Engineer: The target is a transcriptional regulator from Bacillales, possibly a single domain of it.

Target sequence: MIGKNICKIRKKKGLTITELANRAGIAKSYVSNIERDVNKNPSINVIEKIASVLEVDLKTLIDPESANETKLPQLDAEWIDLVNELKESGIKKEEIKEFKTLLEFIKWQNKQ

Starting antibody Fv: VH: QITLKESGPTLVKPTQTLTLTCTFSGFPLNKGYISVSWIRQPPGKALEWLASIDGDDDKDYNPSLKSRLTVTKDTSKNQVVLTMTNMDPVDTATYYCARSDGTITGYWGQGTLVTVSS VL: DIQMTQSPSSLSTSVGDRVTITCRASQDIDNVLAWYQQKPGKAPKLLIYDASKLQSGVASRFSGSGSGTDFTFTISSLQPEDVATYFCQQSLTNPYTFGQGTKLEIK

Here is the predicted structure of the unmutated complex.
Amino acid sequence: MIGKNICKIRKKKGLTITELANRAGIAKSYVSNIERDVNKNPSINVIEKIASVLEVDLKTLIDPESANETKLPQLDAEWIDLVNELKESGIKKEEIKEFKTLLEFIKWQNKQ
Amino acid sequence: QITLKESGPTLVKPTQTLTLTCTFSGFPLNKGYISVSWIRQPPGKALEWLASIDGDDDKDYNPSLKSRLTVTKDTSKNQVVLTMTNMDPVDTATYYCARSDGTITGYWGQGTLVTVSS
Amino acid sequence: DIQMTQSPSSLSTSVGDRVTITCRASQDIDNVLAWYQQKPGKAPKLLIYDASKLQSGVASRFSGSGSGTDFTFTISSLQPEDVATYFCQQSLTNPYTFGQGTKLEIK
């Protein structure tokens, strides 16, 4: 599922698995395991590295249907803008993990 | 049945170049997710990964040894070849080749002891 | 380079005992960790991959757990044939480093 999304976007960007792996700082074999669905549950930290290299949001890799829309049906656009501004202000990944976890929890809760 | 076997000299002198051949069977080395790696183990010490080559002919090297290592393959002979230049007594070790499927290194050769001595 | 630190370095215990070996990575390696068994004069044998998945043909008394930096390998009931040295290895980031090993003996 996520591996197919990664493969699709990577190919659209014209990147080889080797190029994606090198830029993400992870082994080519590990990226291959994800794309082949051998590793179905890669960590959020790895998915974030891959998303950064592919220049897409984490949500695009998890749920590509939401990436085709200009608005988020479950989240206020002002919330998304605030999160992006916090990221651009130099807040480190360790500091924003709680925001990311909270956002994922809110998404899961809203789909119940 | 997947098998791998290392062959080459068991004794080399300091400064010489070591060439080891891994002959494998039971799988083709033609997929990017299948690789053959070289790993060594000095007597009584930890394993050290040296290099790998996959079916796409992509090569990966241990950075601390990269200037001394070359890995190549000959898929028609089912062989992977490791060359290590400027051998030193500290390079005395058992050298293994191994097959990986992605990150899973499930098949190992028996190993060959290479002694580097005057 | 990611340092892999095993504990204990050696262990002597009785047949039937539960054995626990730990492996700590100096950086987050997700779950990309393998456990190997090595007997004298033999090549390593893969037991566990992806931290917790049992390799085909490996006895069910072997198990692994953990993610991130702290990992545990367990033998639920030690058998005489389990006398060996056990190694962890990370495969997330080059170079793919191994632990120094844990030598397991029977009293």

Analyst: All structures and binding changes discussed here are computational predictions, not observations.

Engineer: Numbering sequentially along each chain, with H: and L: marking the antibody's heavy and light chains and target residues unprefixed, the first candidate is H:Asp56→Tyr. What happens?

Analyst: The aspartate forms a salt bridge with Lys28, and predicted affinity decreases sharply when it is replaced. No reliable pose emerges, so the tyrosine's contacts are unknown, but losing a negative charge beside the lysine is a plausible cause.

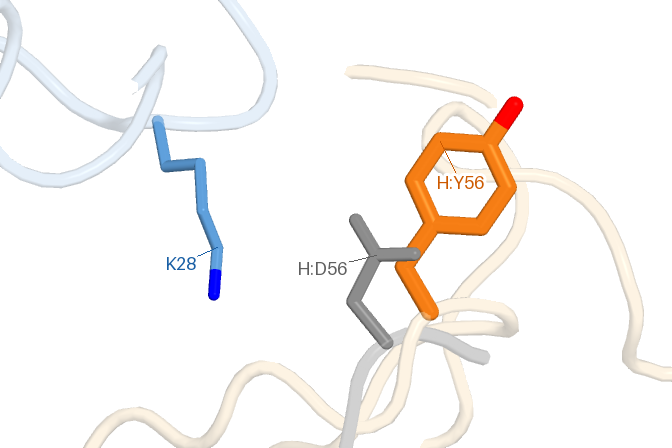
H:Asp56→Tyr beside Lys28, with the old side chain gray, the new one orange and the target blue. Dashes in these pictures mark polar contacts in a single prediction; the text counts only contacts that most of the models share.

Engineer: What about H:Gly32→Tyr, where the glycine only grazes Lys28?

Analyst: It scores level with the baseline, still the starting design. The ring rests against Ile17, Lys28 and Ser32, and L:Lys53 gains a hydrogen bond to the Val38 backbone. Losses may offset this: H:Asp56 gives up its salt bridge, and hydrogen bonds from L:Asp28 to Asn45 and from L:Asp30 to the Ser43 backbone disappear.

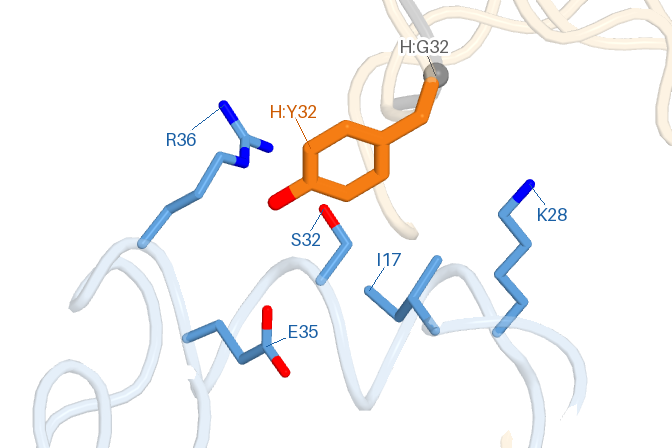
H:Gly32→Tyr with Ile17, Lys28 and Ser32.

Engineer: L:Asp30 lies against Ser43, hydrogen bonding to its backbone and to Tyr30. How does L:Asp30→Val fare?

Analyst: It is predicted to be tolerated, without improving on the baseline. Valine still touches Ser43 but lacks those bonds, while H:Thr103 loses contact with Tyr30 and L:Asp28 its bond to Asn45. These interactions appear dispensable.

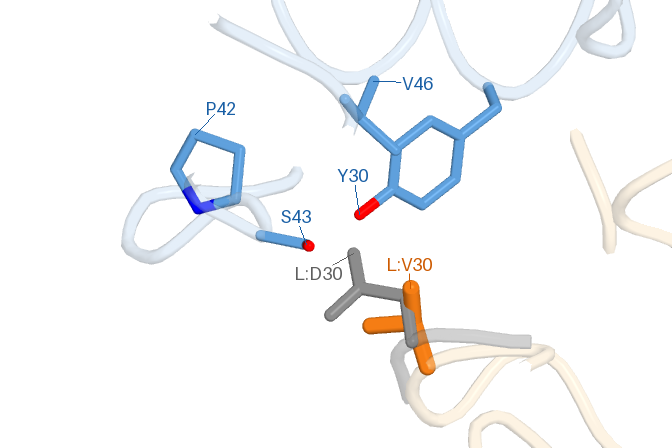
L:Asp30→Val with Tyr30 and Ser43.

Engineer: H:Asp54 also forms a salt bridge with Lys28. What does H:Asp54→Thr do?

Analyst: That candidate comes out far behind in the prediction and cannot be placed on the target with confidence. Threonine is polar but neutral, which suggests that a hydroxyl cannot replace the carboxylate here.

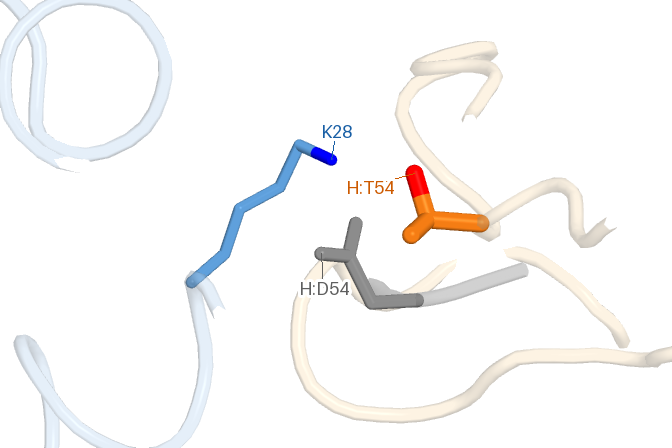
H:Asp54→Thr beside Lys28.

Engineer: And L:Leu92→Phe? The leucine sits against Ile26 and Tyr30, with a backbone-to-backbone hydrogen bond to Ala27.

Analyst: Predicted affinity increases, and this becomes the baseline. Phenylalanine keeps those contacts and also reaches Val46, so this CDR-L3 position probably covers the hydrophobic patch more completely.

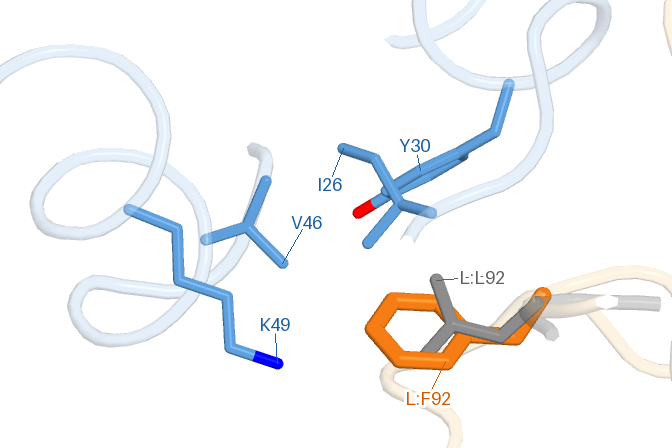
L:Leu92→Phe among Ile26, Tyr30, Val46 and Lys49.

Engineer: H:Asp60, in CDR-H2, has no consistent contact with the target. What comes of H:Asp60→Phe?

Analyst: It scores above the baseline and is carried forward with L:Phe92. The ring lies against Lys28, plausibly using the lysine's hydrocarbon stem while the nearby aspartates pair with its charged tip. Elsewhere, L:Tyr96 trades contact with Ala27 for a hydrogen bond to Ser29, and L:Asp30 loses packing against Tyr30.

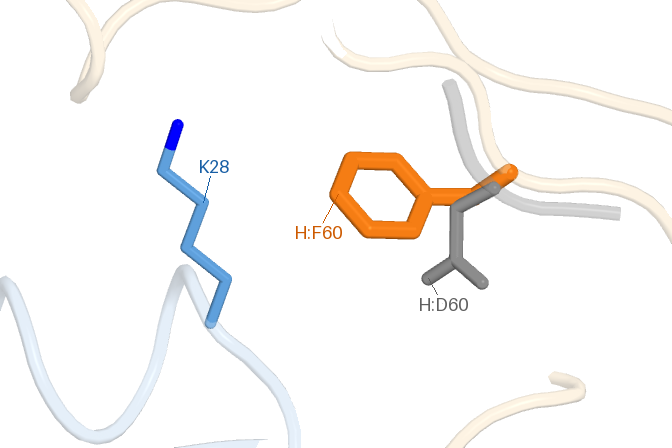
H:Asp60→Phe beside Lys28.

Engineer: How about L:Asn94→Leu, where the asparagine just brushes Ala27?

Analyst: Predicted affinity is essentially unchanged, so asparagine stays. L:Tyr96 regains contact with Ala27, but the leucine finds no lasting partner and presumably buries little of its surface.

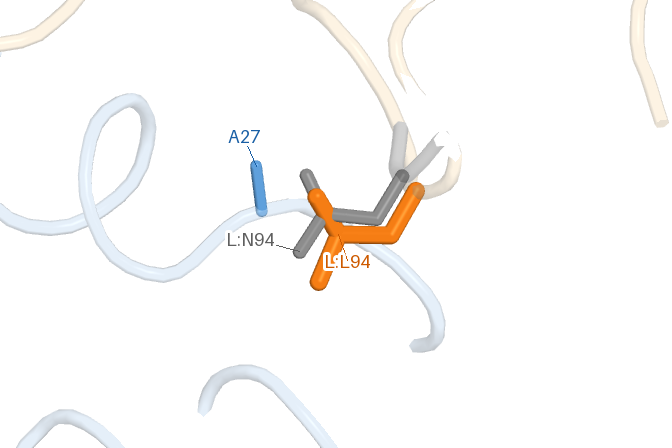
L:Asn94→Leu near Ala27.

Engineer: Back at the glycine skimming Lys28, what does H:Gly32→Glu give?

Analyst: The prediction is roughly a tie, and the baseline stands. Glutamate touches Ile17 and hydrogen bonds to Ser32, without forming a salt bridge to Lys28. As with tyrosine, extra contacts here seem to bring no net benefit.

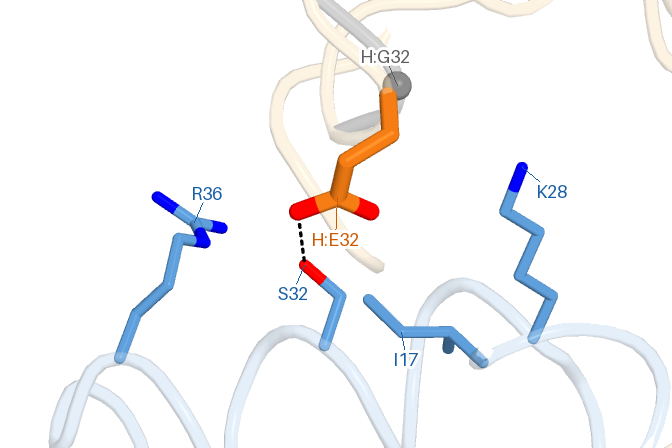
H:Gly32→Glu with Ile17, Lys28 and Ser32.

Engineer: H:Asp58 has a hydrogen bond to Thr18 and a salt bridge with Lys28. What about H:Asp58→Leu?

Analyst: It is expected to hurt badly. Leucine hardly reaches either residue, and H:Asp56 loses its salt bridge too. The H:Gly32 backbone gains a hydrogen bond to Lys28, and L:Asp30 adds one to Ser43 and touches Val46, but these apparently cannot make up for disrupting the acidic cluster.

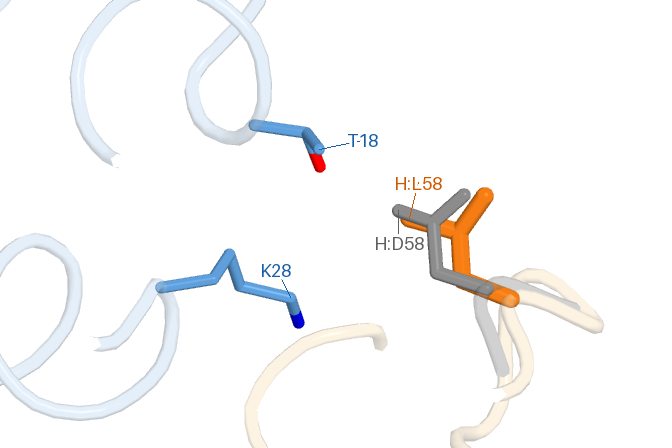
H:Asp58→Leu with Thr18 and Lys28.

Engineer: What does L:Asn94→Ile do at that glancing contact with Ala27?

Analyst: It scores about the same as the baseline and is not kept. Like leucine, isoleucine makes no persistent contact, while L:Tyr96 returns to Ala27. A hydrophobic side chain seems to have little to engage here.

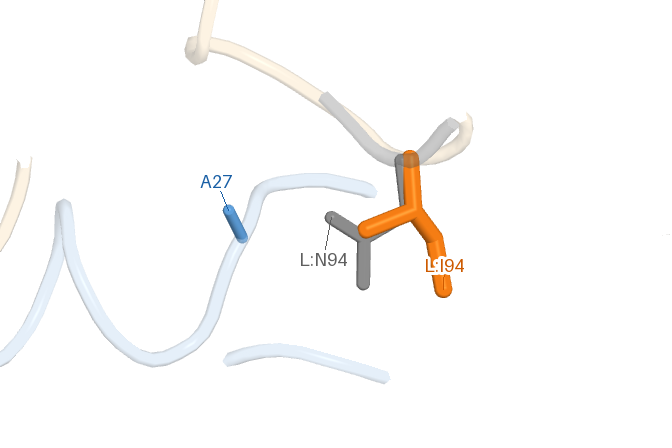
L:Asn94→Ile near Ala27.

Engineer: And H:Asp56→Trp, replacing a salt bridge partner of Lys28?

Analyst: The substitution is predicted to be severely damaging. Tryptophan leans on Ile17 and L:Tyr96 regains Ala27, but the salt bridge is gone. Together with the tyrosine result, this suggests that aromatic bulk is a poor exchange for charge at this position.

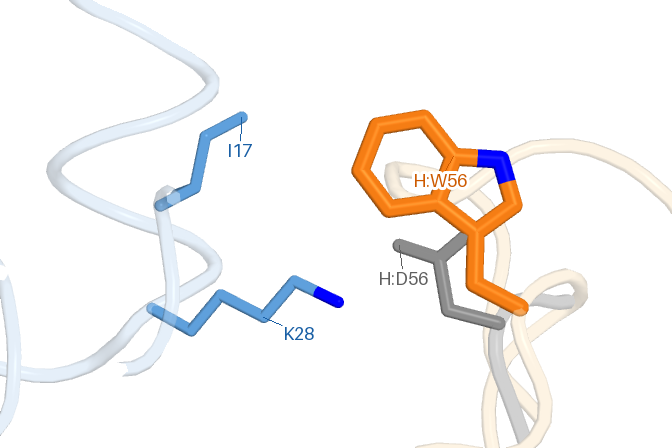
H:Asp56→Trp with Ile17 and Lys28.

Engineer: In CDR-H3, H:Gly102 lightly touches Ser29, Asn33 and Arg36. How does H:Gly102→Met compare?

Analyst: It comes out behind in the prediction. Methionine contacts Ser32, Asn33, Arg36 and Val38, and L:Asp30 settles against Tyr30, but the salt bridge between H:Asp101 and Arg36 breaks. The added bulk may displace a charge pair worth more than the new packing.

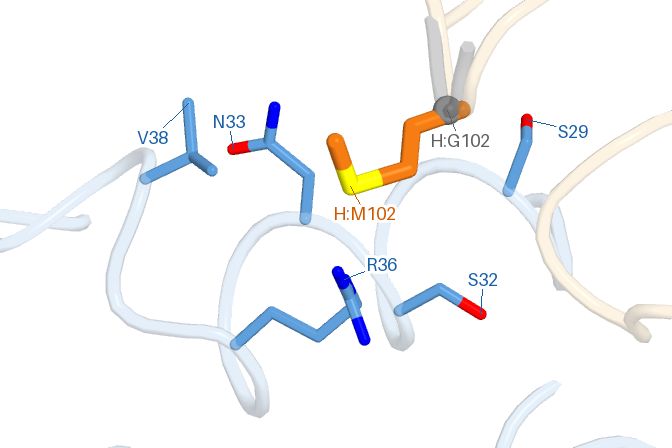
H:Gly102→Met with Ser29, Ser32, Asn33, Arg36 and Val38.

Engineer: H:Lys31, in CDR-H1, makes no stable target contact. What follows from H:Lys31→Gly?

Analyst: Predicted affinity decreases. Glycine makes no stable contact either, yet H:Asp101 again loses its salt bridge with Arg36. The effect looks indirect, perhaps through a more flexible loop, though the contacts do not show how.

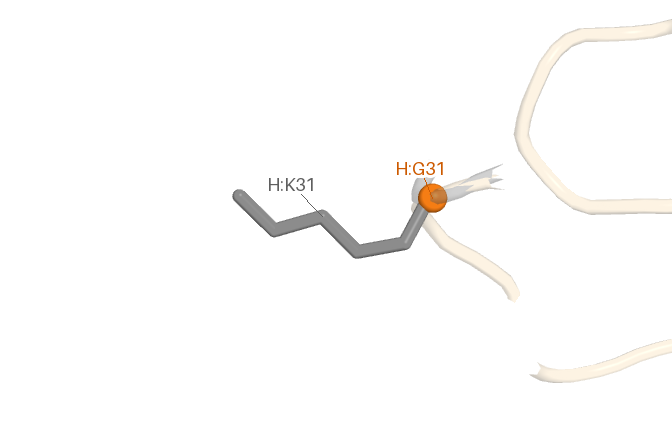
H:Lys31→Gly, with no target residue close enough to draw.

Engineer: H:Tyr33 rests against Arg36. What about H:Tyr33→His?

Analyst: It is expected neither to help nor to hurt, so tyrosine remains. Histidine lies against Arg36 too, suggesting that either flat ring can support the arginine.

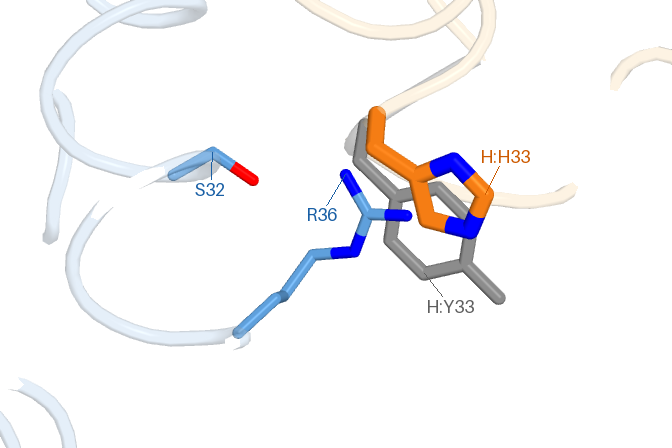
H:Tyr33→His with Ser32 and Arg36.

Engineer: L:Thr93 has only faint contact with Gly25, Ile26 and Ala27. How does L:Thr93→Ala do?

Analyst: It is predicted to be advantageous and joins both phenylalanines in the baseline. Alanine's contacts are just as faint, so they do not explain the gain. L:Tyr96 recovers contact with Ala27, but that also occurs in candidates that do not improve. Possibly a smaller, unbranched side chain lets the loop sit more comfortably.

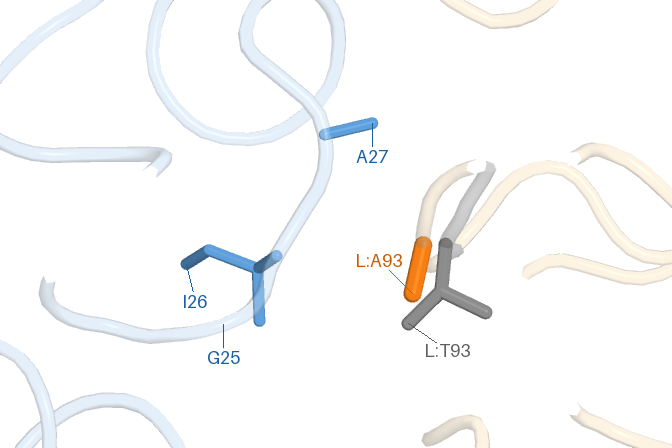
L:Thr93→Ala beside Gly25, Ile26 and Ala27.

Engineer: What of L:Asp30→Tyr, at the aspartate that hydrogen bonds to the target's Tyr30 and Ser43 backbone?

Analyst: It scores far below the baseline. The new ring meets Ser43, Asn45 and Val46, and those bonds are lost. Since valine drops them without penalty in the starting design, the likelier problem is the ring's size, although the baselines differ.

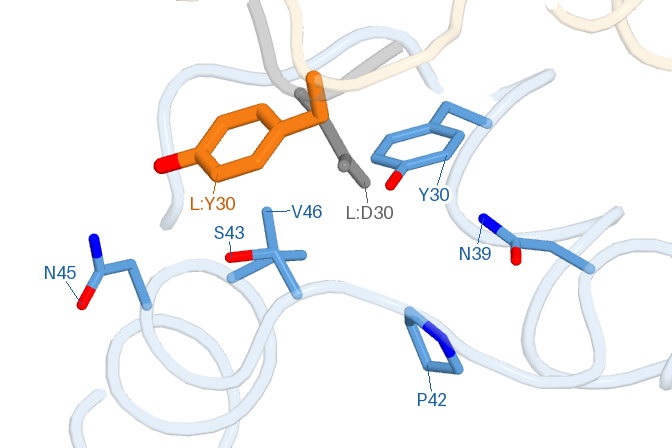
L:Asp30→Tyr with the target's Tyr30, Ser43, Asn45 and Val46.

Engineer: L:Phe92 covers Ile26, Tyr30 and Val46 and shares a backbone hydrogen bond with Ala27. What does L:Phe92→Trp do?

Analyst: Predicted affinity decreases steeply, so phenylalanine stays. Tryptophan keeps the same contacts, but hydrogen bonds from L:Asp28 to Asn45 and from L:Tyr96 to Ser29 vanish. The larger ring may overfill the site and shift the light chain.

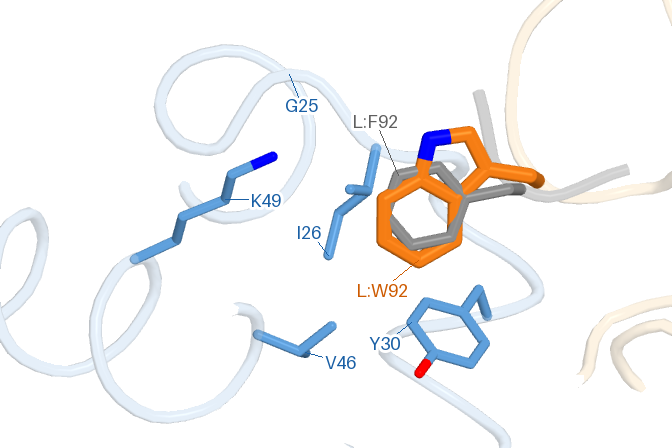
L:Phe92→Trp among Ile26, Tyr30, Val46 and Lys49.

Engineer: Which design is best overall?

Analyst: The one combining L:Leu92→Phe, H:Asp60→Phe and L:Thr93→Ala, which comes out far ahead of the start in the prediction, with a confidently modelled interface.

Its sequence: VH: QITLKESGPTLVKPTQTLTLTCTFSGFPLNKGYISVSWIRQPPGKALEWLASIDGDDDKFYNPSLKSRLTVTKDTSKNQVVLTMTNMDPVDTATYYCARSDGTITGYWGQGTLVTVSS VL: DIQMTQSPSSLSTSVGDRVTITCRASQDIDNVLAWYQQKPGKAPKLLIYDASKLQSGVASRFSGSGSGTDFTFTISSLQPEDVATYFCQQSFANPYTFGQGTKLEIK

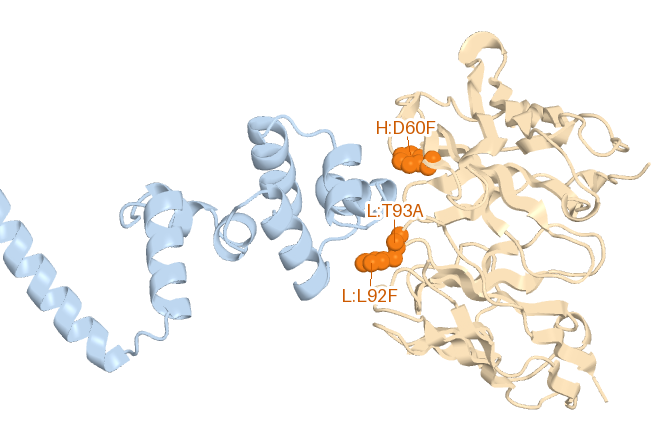
The whole final complex, with the target pale blue, the binder pale orange and the side chains that differ from the start as orange spheres.

Engineer: So what does this target want from a binder?

Analyst: The predictions favor negative charge around Lys28, from H:Asp54, H:Asp56 and H:Asp58, with H:Phe60 lying against Lys28 and Thr18. On the patch formed by Ile26, Tyr30 and Val46, they prefer L:Phe92 to leucine or tryptophan, with the small L:Ala93 beside it. Arg36 appears best served by a salt bridge from H:Asp101 and a ring such as H:Tyr33. H:Thr103, L:Val32 and L:Tyr96 complete the modelled interface around Ser29, Tyr30 and Asn33, though no candidate varies them.

The predictions argue against neutral replacements for the aspartates that bridge to Lys28, a large ring in place of L:Asp30, bulk at H:Gly102 and glycine in place of H:Lys31. H:Gly32 and L:Asn94 accept the substitutions tried without benefit. Added packing is favored where it leaves the salt bridges intact and fits the available space.